# Mutating an antibody Fv at its interface with a Streptomyces HTH domain

The target was the XRE-family helix-turn-helix (HTH) domain of a DNA-binding transcriptional regulator from Streptomyces.

Target sequence: MDGASIRELRHSRGMTQEEFAAAVGTSRFMVNRWEAGVHRPNLESLKKIAQATGKPLGEIVEEVKK

Starting antibody Fv, numbered sequentially along each chain: VH: EVQLVQSGAEVKKPGESLNISCKASGYTFTSDNIAWVRQLPGKGLEWMGIINPRFSRARYSPSFQGQVTISADKSISTAYLQWRSLKASDSAVYYCARAKPLSYILDLWGRGTLVTVSS VL: QSVLTQPPSVSGAPGQRVTISCAGSSSNIGAGNYVYWYQQLPGTAPKLLIYGISNRPSGVPDRFSGSKSGTSASLAITGLQAEDEADYYCQSVDISAPDGGVFGTGTKVTVL

In silico complex, binder last:
Amino acid sequence: MDGASIRELRHSRGMTQEEFAAAVGTSRFMVNRWEAGVHRPNLESLKKIAQATGKPLGEIVEEVKK
Amino acid sequence: EVQLVQSGAEVKKPGESLNISCKASGYTFTSDNIAWVRQLPGKGLEWMGIINPRFSRARYSPSFQGQVTISADKSISTAYLQWRSLKASDSAVYYCARAKPLSYILDLWGRGTLVTVSS
Amino acid sequence: QSVLTQPPSVSGAPGQRVTISCAGSSSNIGAGNYVYWYQQLPGTAPKLLIYGISNRPSGVPDRFSGSKSGTSASLAITGLQAEDEADYYCQSVDISAPDGGVFGTGTKVTVL
Repeated sequence: MDGASIRELRHSRGMTQEEFAAAVGTSRFMVNRWEAGVHRPNLESLKKIAQATGKPLGEIVEEVKK
Repeated sequence: EVQLVQSGAEVKKPGESLNISCKASGYTFTSDNIAWVRQLPGKGLEWMGIINPRFSRARYSPSFQGQVTISADKSISTAYLQWRSLKASDSAVYYCARAKPLSYILDLWGRGTLVTVSS
Repeated sequence: QSVLTQPPSVSGAPGQRVTISCAGSSSNIGAGNYVYWYQQLPGTAPKLLIYGISNRPSGVPDRFSGSKSGTSASLAITGLQAEDEADYYCQSVDISAPDGGVFGTGTKVTVL
């Protein structure tokens, strides 16, 4: 899941970066770095995103590797 | 025990204000959102809006924007649905439900508050 | 605002299988979003029946199952019982309307 995809997911839920960070279990700073493409989500964050979106973890991991 | 306890039934006249409540217990109130759902007599469920109590931020579906106010008081684990001026068309059952922040699963429901608005 | 379309009613005899369709669009079910199902028994609050694609909360019998394909989802009830007579609602998230969930139109299940 690339930075643009993360921002689209957050916007599709009407969330602020702070709210999304809380839901995923990370900091707002980290969400900002993910959306900017500066940093990739770790495996724990990808698992939480996969659970929340109903996508298999393997699909989420493959998207991030792009 | 994990529950949402809603305030009792209301009988009101058009033009009156109303504040109904939804008190959470048995879980960390700020960990999840609270959604409000309207059910008109004999009709289906309608999503009204949602509040994130941790950030005191409410969002409304378009049909309800400007029609009601959703708020929360973290100190007493309570969410509110408020009208400034009720209309007869507001007669319905109003449910509060715990909503997961990202998925919007409504995994815990209050029993509903019956609001009757008649002249 | 988008809505999920369900048949108004379905019916079956005890022991039969019934299915309830939930027709969505590319902006909700078709975008890979979750489909959840709620049961509302007469005179009571709704309760969560199915979450994710086909997960059941504790206490929900395995005769309830969900599925999803394309822009649509389905709830199946096998071994239909008298206590299954209720209203059933699907729910999803619509990526074009980030203010919350979107409910289906509701389906009354009648046990003959």

All structures and binding outcomes described here are predictions from computed complexes, not measurements.

## The heavy-chain loops and the target surface from Arg13 to Ala23

The first candidate combined heavy-chain F55V with light-chain N33D. Phe55, in CDR-H2, had rested against a target helix at Glu18, Glu19 and Ala22, while Asn33, in CDR-L1, had made a hydrogen bond to target Arg13. The candidate was predicted to bind more weakly, so the starting Fv remained the working design. Its placement on the target was too uncertain to assign contacts. Valine may have been too short to cover the helix as a phenyl ring did, but the paired mutations could not be judged separately.

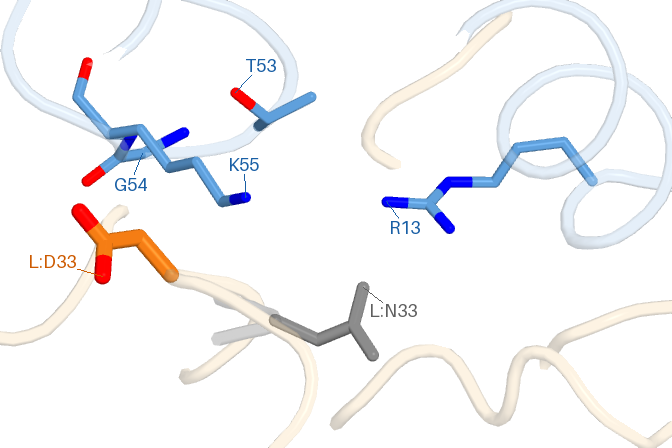
Light-chain N33D near target Arg13 and Lys55, overlaid on the earlier design's pose, with the old side chain gray, the new one orange and target residues blue. The close-ups each come from a single predicted structure, whose polar contacts are dashed; the text follows the consensus of the predictions, so the two can differ.

Heavy-chain P101T and L102K altered neighboring positions in CDR-H3. Pro101 had touched target Ala23. Leu102 had nestled among target Met15, Phe20 and Ala52, with its backbone hydrogen-bonded to target Arg13. Together the mutations were predicted to destabilize the complex severely, and they were discarded. No reliable binding geometry emerged. Lysine would have brought a charge into nonpolar surroundings, and losing proline could have loosened the loop.

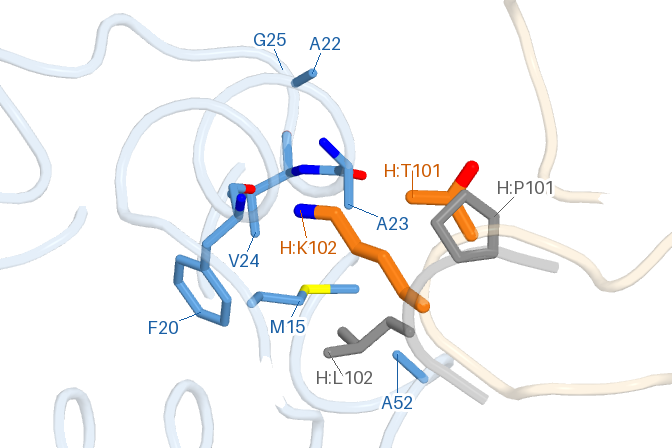
Heavy-chain P101T and L102K near target Met15, Phe20, Ala23 and Ala52, overlaid on the earlier design's pose.

Another candidate paired heavy-chain L102P with heavy-chain R59G. Besides replacing the same leucine, it removed a CDR-H2 arginine that had hydrogen-bonded to the backbone of target Arg13 and lain against target Gly14. This was a far poorer predicted binder than the working design, and its contacts could not be established. Proline lacks both the reach of leucine and a backbone NH, while glycine preserves none of arginine's side-chain interactions. Either loss could have been costly.

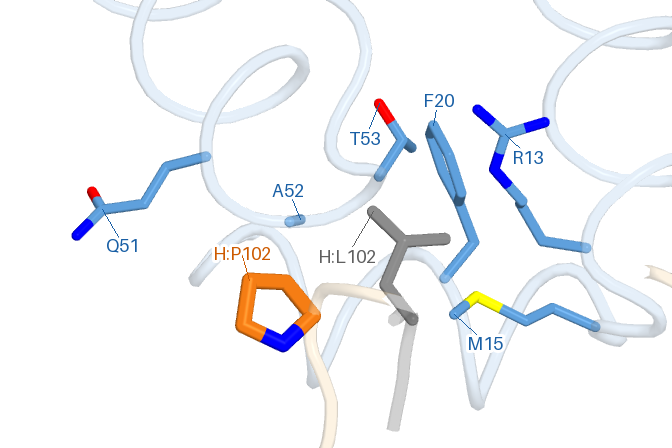
Heavy-chain L102P with target Arg13, Met15, Phe20 and Ala52.

Heavy-chain R59S and P101Q revisited the arginine beside target Arg13 and Gly14 and the proline on target Ala23. Predicted binding was weaker, and neither mutation was kept. The model gave no dependable orientation for the Fv. Serine was probably too short to reach the target backbone, and glutamine may have suited the small nonpolar alanine less well than proline had.

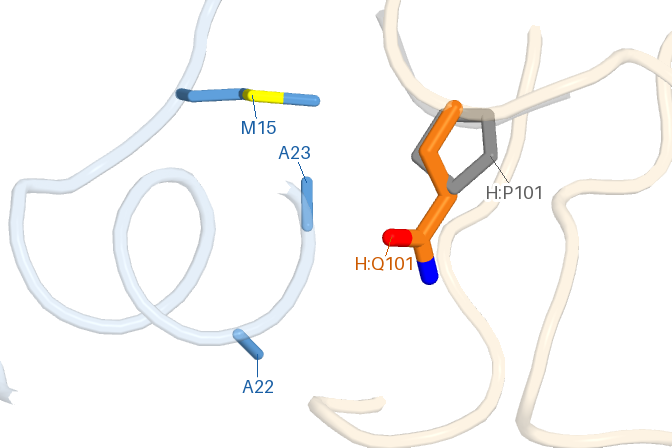
Heavy-chain P101Q with target Met15, Ala22 and Ala23.

Heavy-chain F55Y, made alone, added a hydroxyl group to the ring that lay across target Glu18, Glu19 and Ala22. The candidate was predicted to bind more weakly and was set aside. With its docking uncertain, no contact explained the result. The hydroxyl may have been crowded or poorly solvated; in any case, keeping an aromatic ring was not sufficient.

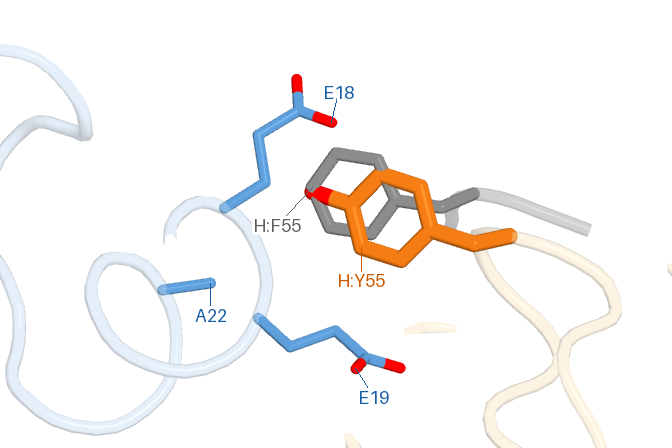
Heavy-chain F55Y with target Glu18, Glu19 and Ala22.

Heavy-chain N33Y changed a CDR-H1 asparagine that had made no consistent contact with the target. This mutation was predicted to stabilize the complex, and it entered the working design. The new tyrosine lay against target Met15, in the loop between the Arg13 and Glu19 helices. Methionine interacts favorably with aromatic rings, and the larger side chain probably closed a gap that asparagine had left open.

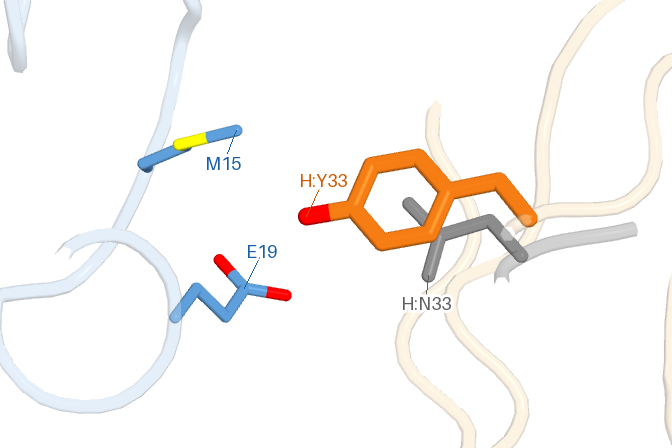
Heavy-chain N33Y with target Met15 and Glu19.

## Both chains around target Arg13, Glu19 and Ala52

Heavy-chain S103Q was then combined with light-chain N33D. Ser103, in CDR-H3, had shared a hydrogen bond with target Ala52 through their backbones, and light-chain Asn33 had hydrogen-bonded to target Arg13. The result was a better predicted binder, which became the working design. Gln103 hydrogen-bonded to the backbone of target Ala52 and lay along target Ala52, Thr53 and Gly54, where a helix gives way to a loop. Asp33 formed a salt bridge with target Arg13. Wider coverage and charge complementarity were both plausible benefits, though neither was isolated. Because light-chain N33D was compatible with a gain here, heavy-chain F55V became the likelier cause of the first candidate's decline.

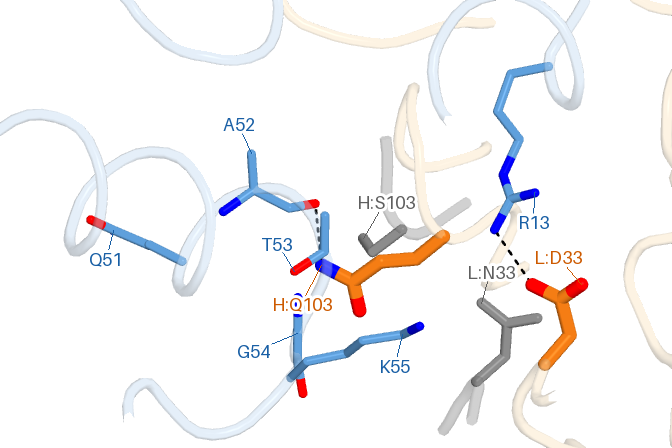
Heavy-chain S103Q and light-chain N33D with target Arg13, Ala52, Thr53 and Gly54.

Heavy-chain Y33N and R57I restored the original CDR-H1 asparagine and replaced a CDR-H2 arginine. Tyr33 had covered target Met15. Arg57 had formed a salt bridge with target Glu19, hydrogen-bonded to the backbone of target Gly14 and leaned on target Thr16 and Glu19. The candidate was predicted to bind much more weakly and was dropped. It had no well-defined position on the target. The reversal presumably surrendered the benefit of tyrosine, and isoleucine could supply neither the charge nor the hydrogen bonding of arginine.

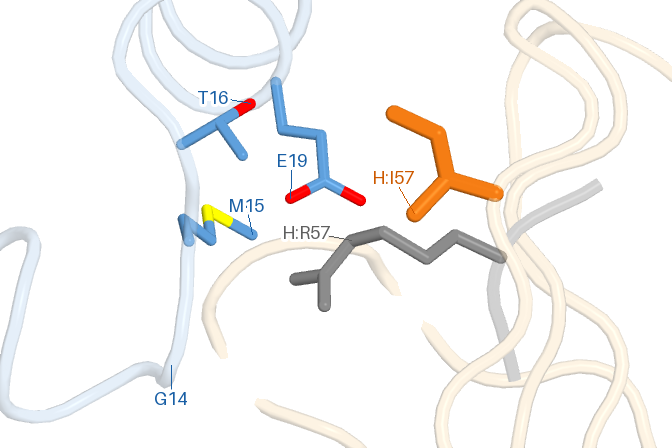
Heavy-chain R57I with target Gly14, Met15, Thr16 and Glu19.

Heavy-chain P101N was tested with light-chain D94N. In the working design, Pro101 only grazed target Met15 and Ala23, and Asp94, in CDR-L3, had no persistent target contact. The pair was predicted to destabilize the complex greatly and was not retained. The new interface could not be resolved, and the sparse original contacts did not explain so large an effect. One or both residues may have helped to hold a loop in shape.

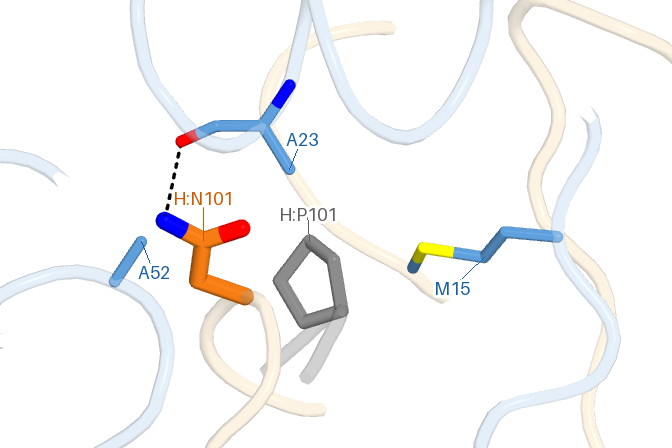
Heavy-chain P101N with target Met15, Ala23 and Ala52.

Heavy-chain P101V replaced the same lightly contacting proline, while light-chain D33R reversed the charge of the aspartate paired with target Arg13. A much poorer predicted binder resulted, leaving the working design unchanged. Val101 did settle against target Met15, but Arg33 placed a positive charge close to target Arg13. Heavy-chain Arg54 also lost contact with target Ala22, as did heavy-chain Gln103 with target Gly54. Repulsion in place of a salt bridge was the most evident explanation, although removing proline may have contributed.

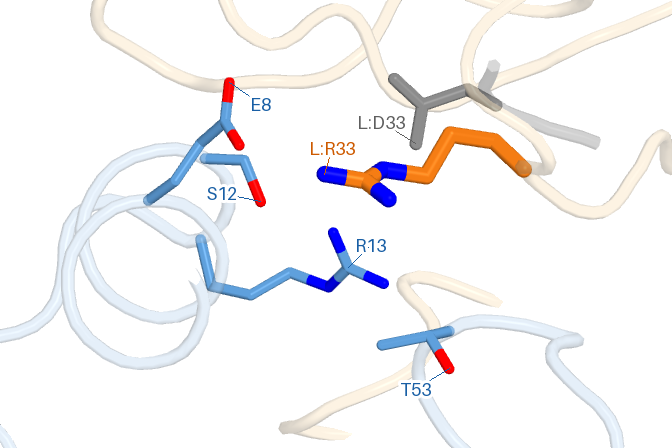
Light-chain D33R with target Glu8, Ser12, Arg13 and Thr53.

## CDR-L3 and target Ser12 and Arg13

Light-chain V93I and D99Q both lay in CDR-L3. Val93 had pressed against target Arg13, whereas Asp99 had no regular contact with the target. This candidate was predicted to bind more tightly, and both mutations were carried forward. Ile93 kept the contact with target Arg13, and Gln99 likewise lacked a steady partner. Elsewhere, light-chain Asp33 gained a salt bridge with target Lys55, while heavy-chain Gln103 no longer touched target Gly54. Isoleucine may have fitted the hydrocarbon portion of the arginine more snugly, or removing the charge at position 99 may have helped indirectly.

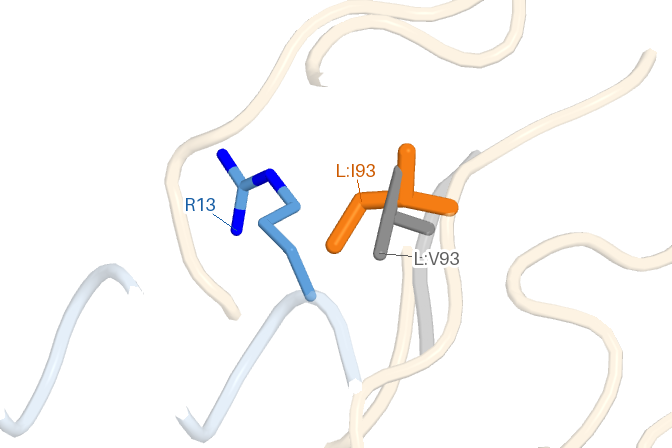
Light-chain V93I with target Arg13.

Light-chain I95D put an acid in place of the isoleucine that rested on target Ser12. On its own, this mutation was predicted to destabilize the complex substantially, and Ile95 was retained. Asp95 formed a salt bridge with target Arg13, but light-chain Asp33 lost its salt bridges to target Arg13 and Lys55. Light-chain Tyr34 also exchanged its hydrogen bond to the backbone of target Gly54 for one to target Arg13. The new acid apparently competed for an arginine that already had a partner. A salt bridge can thus cost more than it provides when it rearranges an existing network.

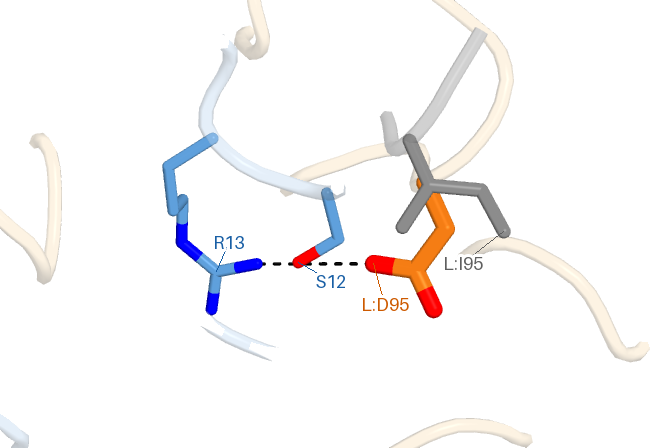
Light-chain I95D with target Ser12 and Arg13.

## The Met15–Phe20 patch and its margins

Heavy-chain L102R changed only the CDR-H3 leucine, which by now touched target Arg13, Met15, Phe20, Ala23, Ala52 and Thr53 and retained its backbone hydrogen bond to Arg13. The candidate was predicted to bind far more weakly and was rejected. Although its arrangement on the target was uncertain, the single mutation tied the loss to this position. A long, positively charged side chain was probably ill suited to a largely nonpolar patch bordered by target Arg13, consistent with the earlier lysine candidate.

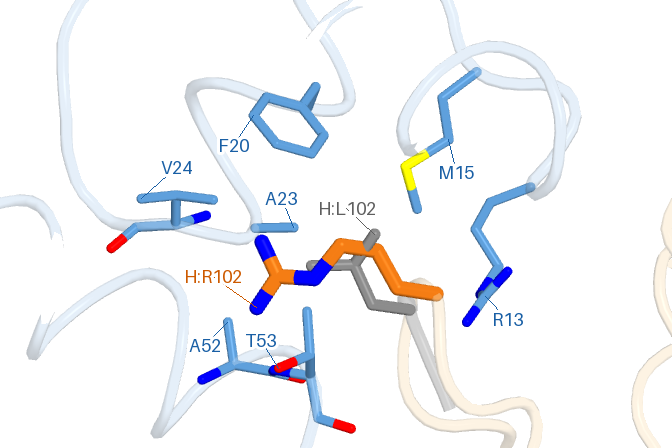
Heavy-chain L102R near target Arg13, Met15, Phe20 and Ala52, overlaid on the earlier design's pose.

Heavy-chain R54G and light-chain I93S shortened side chains that had lain against target Ala22 and Arg13, respectively. This was a markedly poorer predicted binder, and the working design stood. Gly54 in the heavy chain made no lasting target contact, and light-chain Ser93 merely brushed target Arg13. Heavy-chain Arg59 gained a hydrogen bond to the backbone of target Gly14, which evidently did not compensate. Reduced packing at either site could have accounted for the decline.

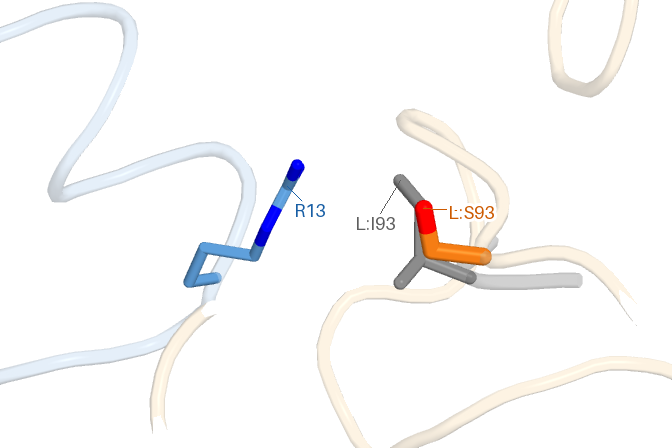
Light-chain I93S with target Arg13.

Heavy-chain L102I and Y104N exchanged the leucine on the nonpolar patch for its isomer and replaced a CDR-H3 tyrosine that had lain against target Arg13 and hydrogen-bonded to its backbone. Predicted binding was essentially unchanged, so the working design was kept. Ile102 preserved the backbone hydrogen bond to target Arg13 and still touched target Met15, Phe20, Ala23 and Thr53. Asn104 scarcely reached target Arg13, and heavy-chain Tyr33 lost contact with target Met15. The patch seemed to accept another aliphatic residue of the same size, and Tyr104 seemed less critical than its contacts implied, although opposing effects could have canceled.

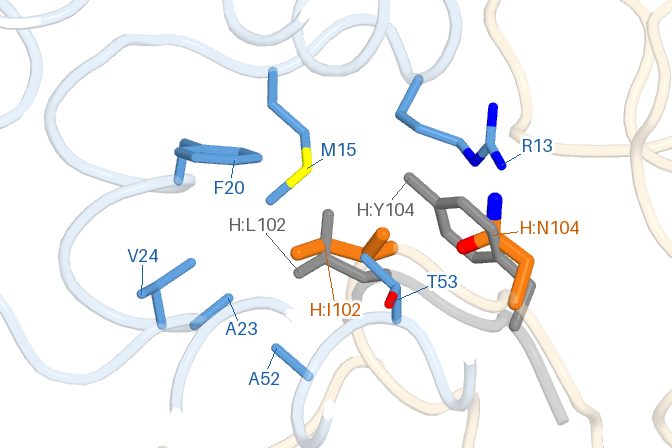
Heavy-chain L102I and Y104N with target Arg13, Met15, Phe20, Ala23 and Thr53.

Heavy-chain N52D was paired with light-chain D33Y. Asn52, in CDR-H2, had touched and hydrogen-bonded to target Glu19, and Asp33 had bridged target Arg13 and Lys55. The mutations were predicted to destabilize the complex strongly and were not adopted. No trustworthy contacts could be assigned. Aspartate at heavy-chain position 52 would have faced another acid, while tyrosine at light-chain position 33 could not form salt bridges, so both changes probably worked against charge complementarity.

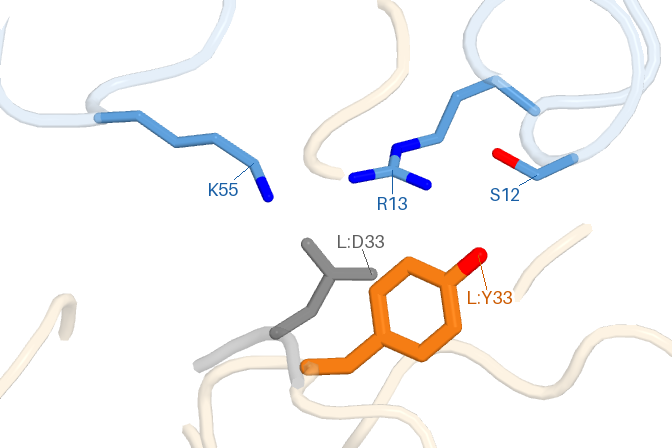
Light-chain D33Y near target Ser12, Arg13 and Lys55, overlaid on the earlier design's pose.

## The interface as a whole

The best design carried heavy-chain N33Y and S103Q with light-chain N33D, V93I and D99Q. It was predicted to bind much more tightly than the starting Fv, and its interface was modeled with confidence.

Final sequence: VH: EVQLVQSGAEVKKPGESLNISCKASGYTFTSDYIAWVRQLPGKGLEWMGIINPRFSRARYSPSFQGQVTISADKSISTAYLQWRSLKASDSAVYYCARAKPLQYILDLWGRGTLVTVSS VL: QSVLTQPPSVSGAPGQRVTISCAGSSSNIGAGDYVYWYQQLPGTAPKLLIYGISNRPSGVPDRFSGSKSGTSASLAITGLQAEDEADYYCQSIDISAPQGGVFGTGTKVTVL

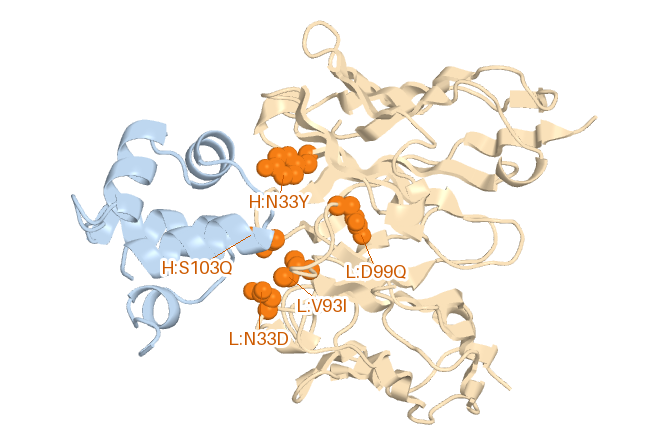
The whole final complex, with the target pale blue, the binder pale orange and the side chains that differ from the start shown as orange spheres.

The predictions favored nonpolar coverage of the target's Met15–Phe20 patch, with leucine or possibly isoleucine at heavy-chain position 102 and tyrosine at heavy-chain position 33. Along the target's Glu19 helix, they favored heavy-chain Phe55 for packing, Asn52 for hydrogen bonding and Arg57 for a complementary charge. Heavy-chain Gln103 suited the target backbone at Ala52. Heavy-chain Arg54, Arg59 and Pro101 appeared worth preserving, although each was changed only alongside another mutation.

Around target Arg13, the preferred arrangement was an acid at light-chain position 33, shared with target Lys55, and aliphatic side chains at light-chain positions 93 and 95. The predictions argued against arginine, lysine or proline at heavy-chain position 102, tyrosine at heavy-chain position 55, and a competing acid at light-chain position 95. On evidence from paired mutations, they also discouraged shortening side chains that covered the target, or placing like charges beside target Arg13 or Glu19.